Target, a BolA family transcriptional regulator from Pleurocapsales: MISPEQVQTMIQERLSNAEVKVVGDGQHFEAIIISPDFVGKTRVKQHQIVYGALQSELASETIHALSLKTYTPEAWQANGQTV

Starting antibody Fv (each chain numbered sequentially; H: and L: mark heavy and light residues, and target residues have no prefix): VH: EVQLVESGGGLVQPGGSLRLSCAASGFTLSDYVMNWVRQAPGKGLEWVGEIISYKGFSTTHYAESVKGRFTISRDDSKNSLYLQMNSLKTEDTAVYYCARQRDGDDESGDDDPKSFPWGQGTTVTVSS VL: DIVMTQTPLSLSVTPGQPASISCKSSQSLQDSDGGASLNWVLQKPGQSPQRLIYEMSKRDSGVPDRFSGSGSGTDFTLKISRVEAEDVGVYYCMQSADGITFGQGTKLEIK

This is the structural model for those sequences.
Amino acid sequence: MISPEQVQTMIQERLSNAEVKVVGDGQHFEAIIISPDFVGKTRVKQHQIVYGALQSELASETIHALSLKTYTPEAWQANGQTV
Amino acid sequence: EVQLVESGGGLVQPGGSLRLSCAASGFTLSDYVMNWVRQAPGKGLEWVGEIISYKGFSTTHYAESVKGRFTISRDDSKNSLYLQMNSLKTEDTAVYYCARQRDGDDESGDDDPKSFPWGQGTTVTVSS
Amino acid sequence: DIVMTQTPLSLSVTPGQPASISCKSSQSLQDSDGGASLNWVLQKPGQSPQRLIYEMSKRDSGVPDRFSGSGSGTDFTLKISRVEAEDVGVYYCMQSADGITFGQGTKLEIK
Repeated sequence: MISPEQVQTMIQERLSNAEVKVVGDGQHFEAIIISPDFVGKTRVKQHQIVYGALQSELASETIHALSLKTYTPEAWQANGQTV
Repeated sequence: EVQLVESGGGLVQPGGSLRLSCAASGFTLSDYVMNWVRQAPGKGLEWVGEIISYKGFSTTHYAESVKGRFTISRDDSKNSLYLQMNSLKTEDTAVYYCARQRDGDDESGDDDPKSFPWGQGTTVTVSS
Repeated sequence: DIVMTQTPLSLSVTPGQPASISCKSSQSLQDSDGGASLNWVLQKPGQSPQRLIYEMSKRDSGVPDRFSGSGSGTDFTLKISRVEAEDVGVYYCMQSADGITFGQGTKLEIK
């Protein structure tokens, strides 16, 4: 059983410019990811970057289900929230 | 070759439910981003939501006007996309289209004329 | 949500004359490679929508040369160099950067 903090650490390590918050119950996770690497990329591409970085954990089912909310730093500021 | 066929439309009372289907052929539906788009009578196109798939995983996103009432799903064994519509309102009256969105990995500008194919639509009428 | 504002909402054009449709987005649609996640869609009378232009300026296969798209981060233009009778319908700009949002549509008629 993997913790949300472990998932958060994996994403942060593999997307080194990202600010990440993960919540979940050990089976289903939701991640908020803010990264300058998302600038100029569509939401679809942003999600694929994250899924690609976690490909082995998704394939092995170490991470069973992962829902994503991805933002550029500018889009996150416009959202009016903090991580 | 690539085809999308919507079905399941009909007449329903406000507060009711209806499930739309989109049968895909000529491609594996779970490899693509799929969208629902609707068009109220005499009005423009309005996005309803999306399902983004990646190697067996998916996430959904919805327009604010339908969030909490509509659910997009797929059945890979039937190569079909679904829209479950609950708590229907008269403003949900529309023709509903499914559409295949270009794979996010295709940055080369693939000139395939079916890179964003649309179905023929199915009509939903919400009326007392 | 990204808001798309389209002008004009209708056009009446003599065959053979040019037409131009503008679209503005509330946020930049600029891609990292210099294009933009802006598309133009045509819905002919009684038909499903069909995409004409993607990435701001690229024509889908089978779309005539008389259609061209241009623009920059938030301001986009579709031009038809010589309008033909088959071009009648409603034209929508469509952003695909963050979900999908359509402009209000521009109805093109032949006068």

Every structure and binding effect described here was predicted by computation, not measured.

## Round 1: H:D105→Y

H:D105, in CDR-H3, only grazed K45 and Q48. With tyrosine in its place, the target was predicted to be held about equally tightly, and the starting design remained the baseline. The variant could not be placed reliably, so the ring's contacts were unknown.

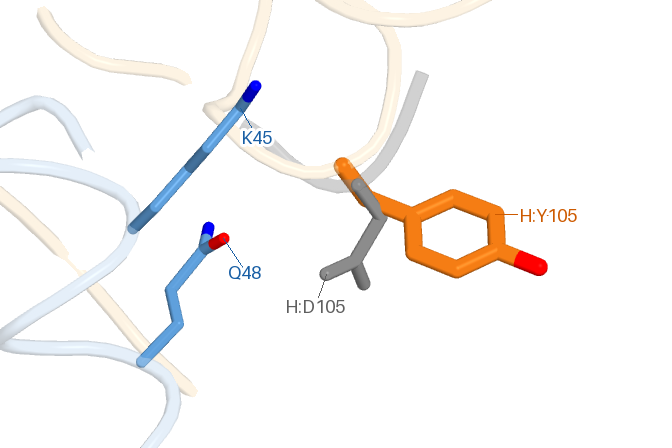
H:D105→Y beside K45 and Q48, with the old side chain gray, the new one orange and target residues blue. The close-ups each come from a single predicted structure, whose polar contacts are dashed; a bond that most other predictions lack is treated as absent in the text.

## Round 2: H:Y54→F + H:F57→Y + L:G99→P

In CDR-H2, H:Y54 lay against Q48 and Y51, and H:F57 against L58. L:G99, in CDR-L3, brushed R43. Predicted affinity following these substitutions turned out lower, and they were dropped. No dependable structure showed whether the lost hydroxyl, the added hydroxyl or the rigid proline mattered.

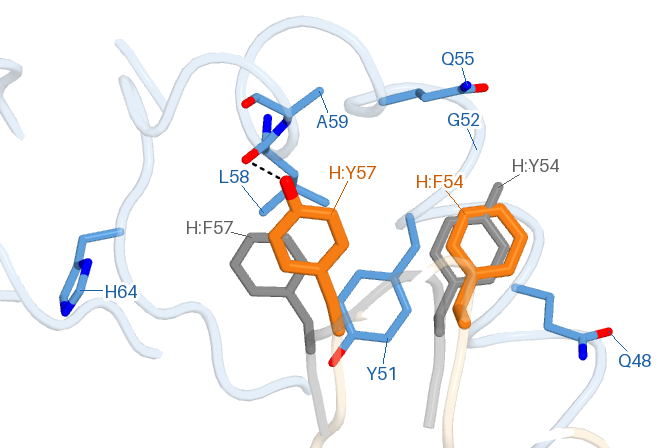
H:Y54→F + H:F57→Y near Q48, Y51, Q55 and L58.

## Round 3: H:E50→A + H:Y54→R + H:F57→Y

H:E50 formed a salt bridge with R43, while its aromatic CDR-H2 neighbours covered Q48, Y51 and L58. When the three substitutions were tried, binding dropped, per the model, and the baseline stood. The pose was uncertain. Alanine could not have kept the salt bridge, but that cost was not separated from the other changes.

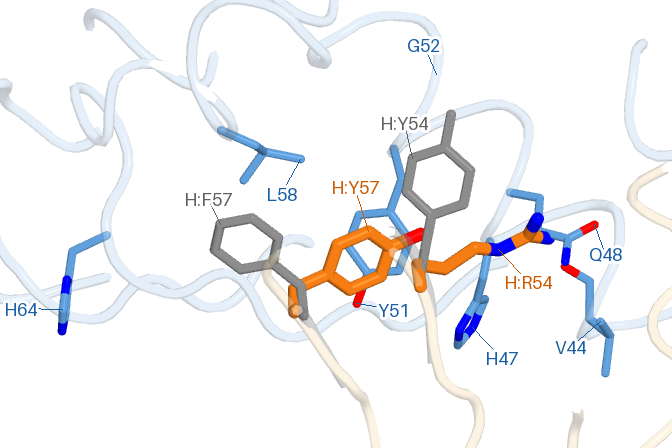
H:Y54→R + H:F57→Y overlaid on the baseline pose, near Q48, Y51 and L58.

## Round 4: L:S37→N + L:G99→A

L:S37, in CDR-L1, had marginal contact with T42, as L:G99 did with R43. Once both were replaced, the binder was expected to grip about as tightly as the baseline, which was retained. The slightly larger side chains seemed tolerated together, though their placement was unresolved.

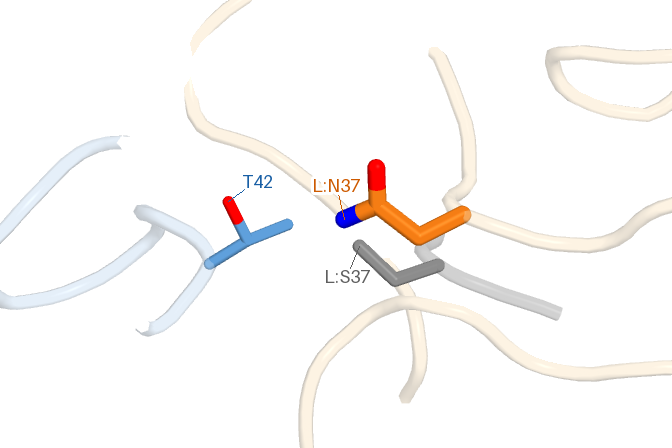
L:S37→N next to T42.

## Round 5: L:D98→F

L:D98, in CDR-L3, rested against R43 and paired with its charge. With phenylalanine there, the target was predicted to be held more tightly, and this became the baseline.

The ring kept the packing on R43 without the salt bridge. Elsewhere, K45 exchanged its salt bridge to H:E107 for bridges to L:D31 and L:D33. Aromatic rings sit well against arginine's flat, charged end, so that pairing, the rearrangement around K45, or both may have helped.

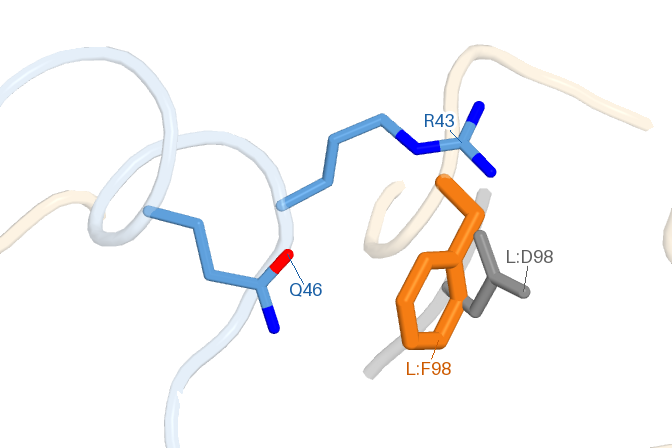
L:D98→F with R43 and Q46.

## Round 6: H:F57→Q

H:F57 now leaned on the helical residues Y51 and L58. Computed affinity following the change to glutamine turned out higher, and the substitution was carried forward.

H:Q57 kept both contacts, added A65 and hydrogen-bonded to the backbone of H64 and L66. Its amide probably satisfied polar groups at the edge of the target's strand, which a phenyl ring could not do.

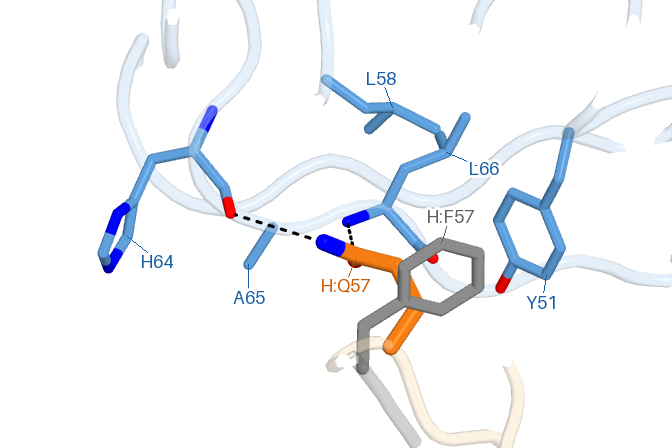
H:F57→Q among Y51, L58, H64, A65 and L66, with the earlier binder overlaid on the new pose.

## Round 7: H:E107→D + L:M56→A + L:I100→L

H:E107, in CDR-H3, skimmed Q48, while L:M56 (CDR-L2) and L:I100 (CDR-L3) had no lasting target contact. With this trio, binding rose, per the model, and all three joined the baseline.

None of the new side chains engaged the target steadily. H:D103 replaced H:R102 against V44, and H:G104 and H:D106 lost backbone hydrogen bonds to Q48. These shifts did not explain the gain.

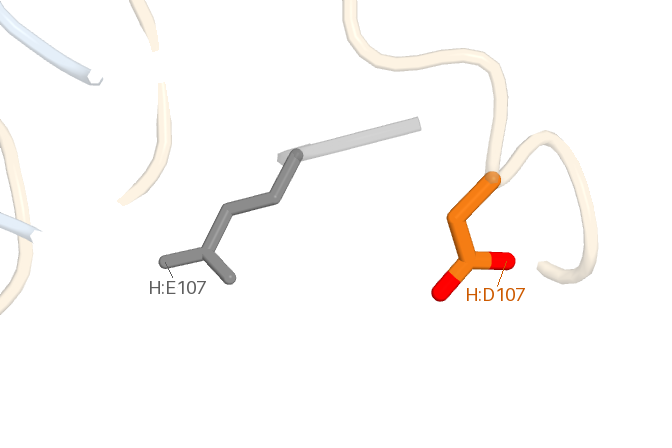
H:E107→D, with the earlier binder overlaid on the new pose and no target residue near enough to draw.

## Round 8: L:A97→E

L:A97, in CDR-L3, sat against T42 and shared a backbone-to-backbone hydrogen bond with R43. Once it became glutamate, the binder was expected to grip far more loosely than the baseline, so alanine stayed. No trustworthy pose emerged, but such closely spaced backbones plausibly left little room for a long, charged side chain.

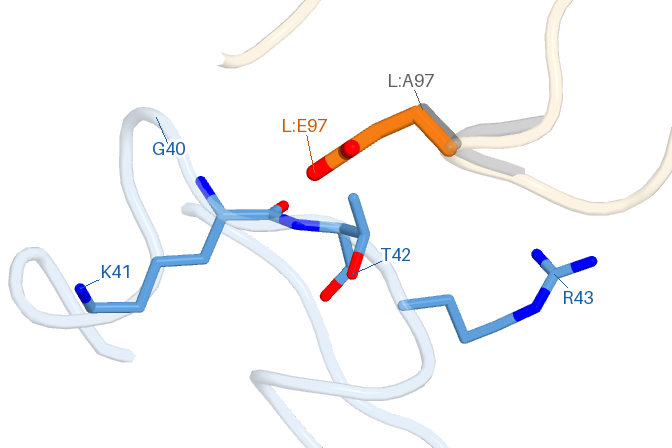
L:A97→E overlaid on the baseline pose, beside G40, K41, T42 and R43.

## Round 9: H:G56→K + L:A36→T

Neither H:G56 (CDR-H2) nor L:A36 (CDR-L1) touched the target consistently. With both substitutions, the target was predicted to be held more tightly, and the pair was adopted.

H:K56 formed a salt bridge with the loop residue E61, whereas L:T36 still lacked a steady contact. The added charge pair was a plausible cause, although neither substitution was tested alone.

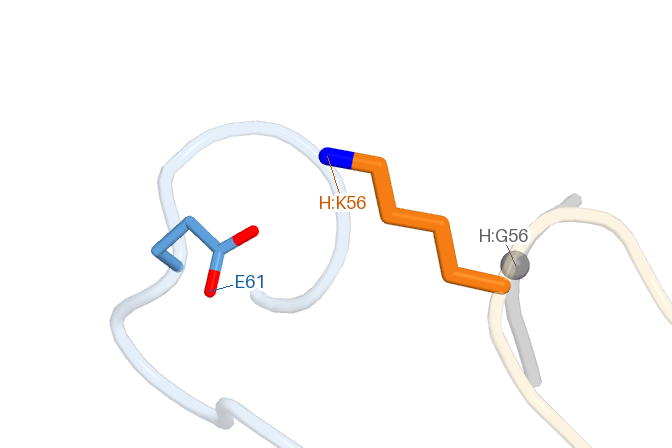
H:G56→K with E61.

## Round 10: L:F98→W

L:F98 was nestled against T42 and R43. Modelled affinity following the change to tryptophan turned out lower, and phenylalanine stayed. L:W98 touched the same residues, so the contacts offered no explanation; the larger ring may simply have fitted less well.

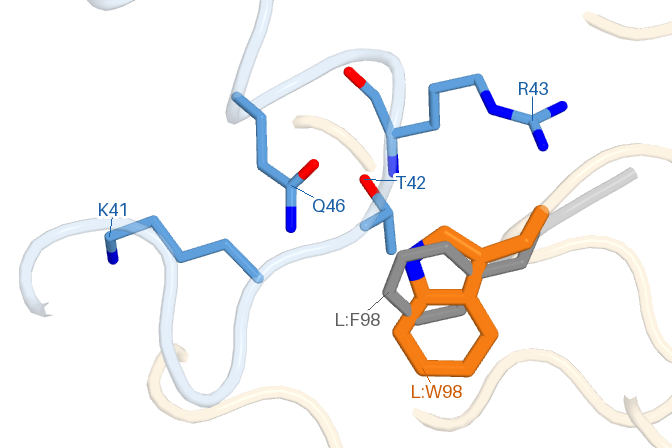
L:F98→W near K41, T42, R43 and Q46.

## Round 11: L:G99→F

L:G99 made only glancing contact with R43. When phenylalanine was tried, binding dropped sharply, per the model, and the baseline was kept.

The ring packed against R43, but L:A97 and L:F98 came away from T42, and H:T60 lost its backbone hydrogen bond to K69. Since alanine had seemed tolerated in round 4, bulk that displaced the binder was the likely problem.

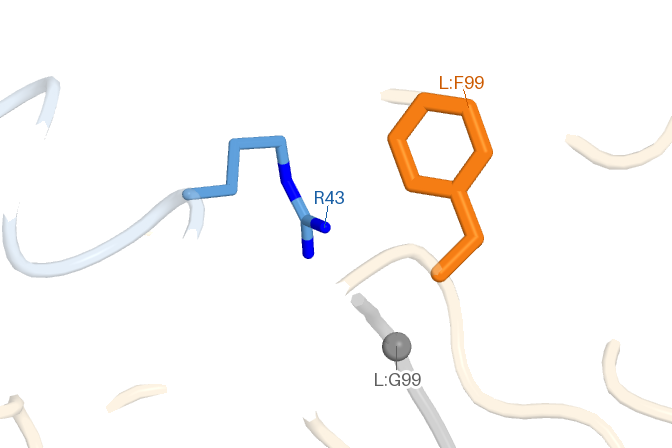
L:G99→F beside R43.

## Round 12: H:T59→M + L:F98→S

H:T59, in CDR-H2, contacted H47, S67 and L68 and hydrogen-bonded to the L68 backbone, while L:F98 covered T42 and R43. Once both were changed, the predicted grip was far looser than the baseline's, and neither was kept.

H:M59 added Y51 but lacked the bond to L68. L:S98 traded the ring's packing for a hydrogen bond to R43. The contacts of H:T60 with K69 and L:A97 with T42 also disappeared. Losing the threonine hydroxyl, the ring or both could have been responsible.

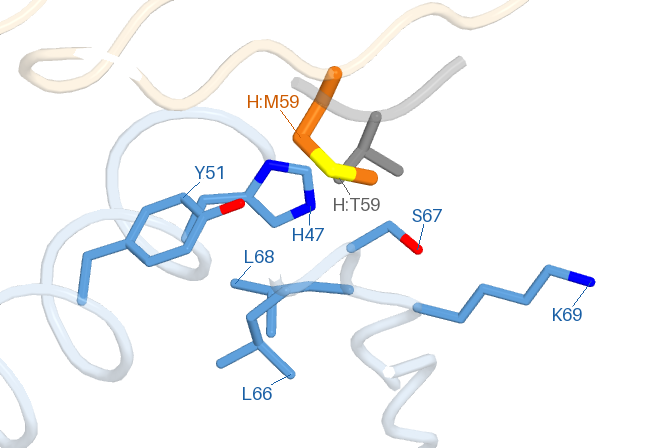
H:T59→M among H47, Y51, S67, L68 and K69.

## Round 13: L:Q30→M + L:D31→K

In CDR-L1, L:Q30 grazed G40, and L:D31 lay against K45 in a salt bridge. With these substitutions, the target was predicted to be held far more weakly, and the baseline stood. The complex could not be modelled with confidence. Repulsion between L:K31 and K45 was a reasonable suspect, though the methionine may have contributed.

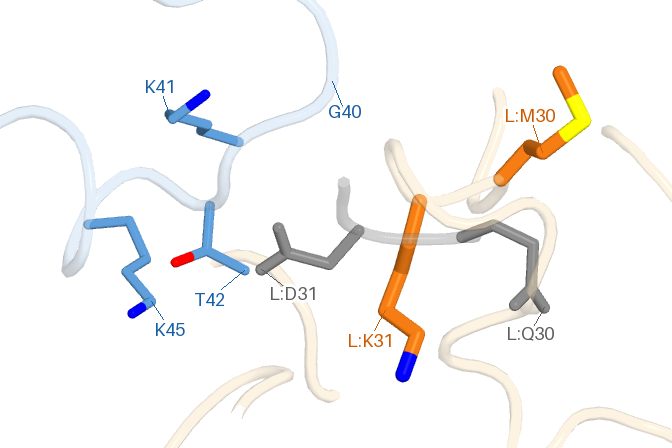
L:Q30→M + L:D31→K near G40, K41, T42 and K45.

## Round 14: H:Q57→N + L:D31→V + L:D33→E

H:Q57 spanned Y51, L58, A65 and the backbone of H64 and L66. L:D31 paired with K45, and L:D33 with K41 and K45. Computed affinity following the substitutions turned out lower, and they were discarded.

The shorter H:N57 retained only Y51 and the L66 bond. L:V31 merely brushed G40 and T42, and L:E33, though still acidic, scarcely met K41. New packing of H:V33 on V44 and H:Y54 on L58 apparently did not offset these losses.

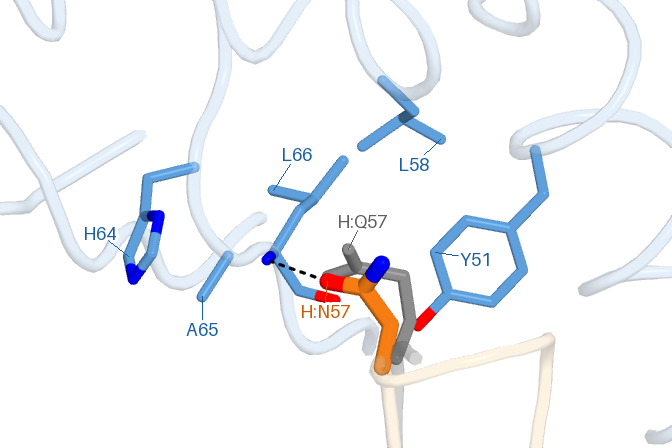
H:Q57→N with Y51, L58, H64, A65 and L66.

## Round 15: H:E50→Y + H:Q57→R + H:S58→K

H:E50 was paired with R43, H:Q57 bridged helix and strand, and H:S58 lightly touched Y51, L66 and S67. When this CDR-H2 combination was tried, binding fell steeply, per the model, leaving the baseline unchanged. Without a reliable pose, the lost salt bridge and crowding by longer, positive side chains remained only possible explanations.

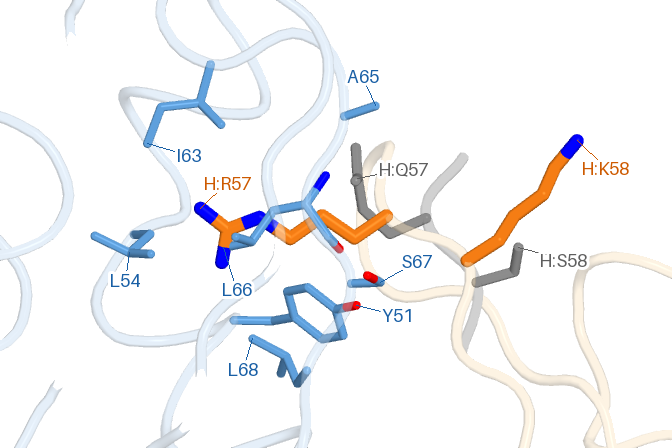
H:Q57→R + H:S58→K overlaid on the baseline pose, near Y51, A65, L66 and S67.

## Final design and target preferences

The best design was that of round 9, predicted to bind far better than the start. It carried H:G56→K + H:F57→Q + H:E107→D + L:A36→T + L:M56→A + L:D98→F + L:I100→L.

Final sequence: VH: EVQLVESGGGLVQPGGSLRLSCAASGFTLSDYVMNWVRQAPGKGLEWVGEIISYKKQSTTHYAESVKGRFTISRDDSKNSLYLQMNSLKTEDTAVYYCARQRDGDDDSGDDDPKSFPWGQGTTVTVSS VL: DIVMTQTPLSLSVTPGQPASISCKSSQSLQDSDGGTSLNWVLQKPGQSPQRLIYEASKRDSGVPDRFSGSGSGTDFTLKISRVEAEDVGVYYCMQSAFGLTFGQGTKLEIK

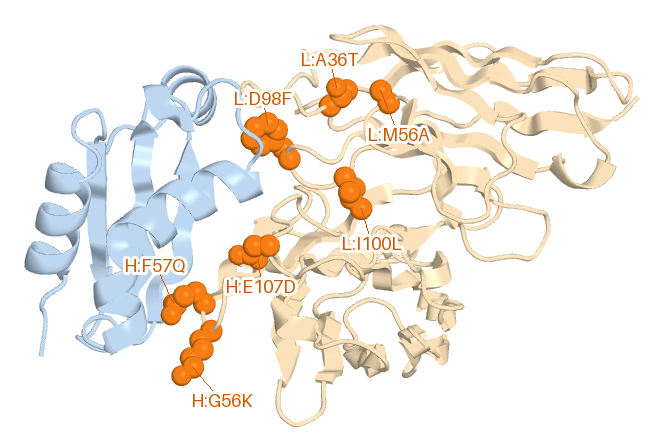
The final complex, with the target pale blue, the binder pale orange and substituted side chains as orange spheres.

Around R43, the predictions favored acidic H:E50, small L:A97 and phenylalanine at L:98 over aspartate or tryptophan, with H:I52 and H:H61 adding packing. They favored aspartates at L:31 and L:33 facing K45 and K41, alongside L:S32 bonded to G40.

Along the target's helix and strand, they favored H:Y54 against Y51, and glutamine at H:57 and threonine at H:59, both able to pack while hydrogen-bonding to the target's backbone. H:T60 extended that bonding to K69, and lysine at H:56 complemented E61.

The predictions most clearly disfavored glutamate at L:97 and a bulky ring at L:99. On evidence from combined substitutions only, they also disfavored removing the acids facing R43 and K45 or replacing H:Q57 and H:T59.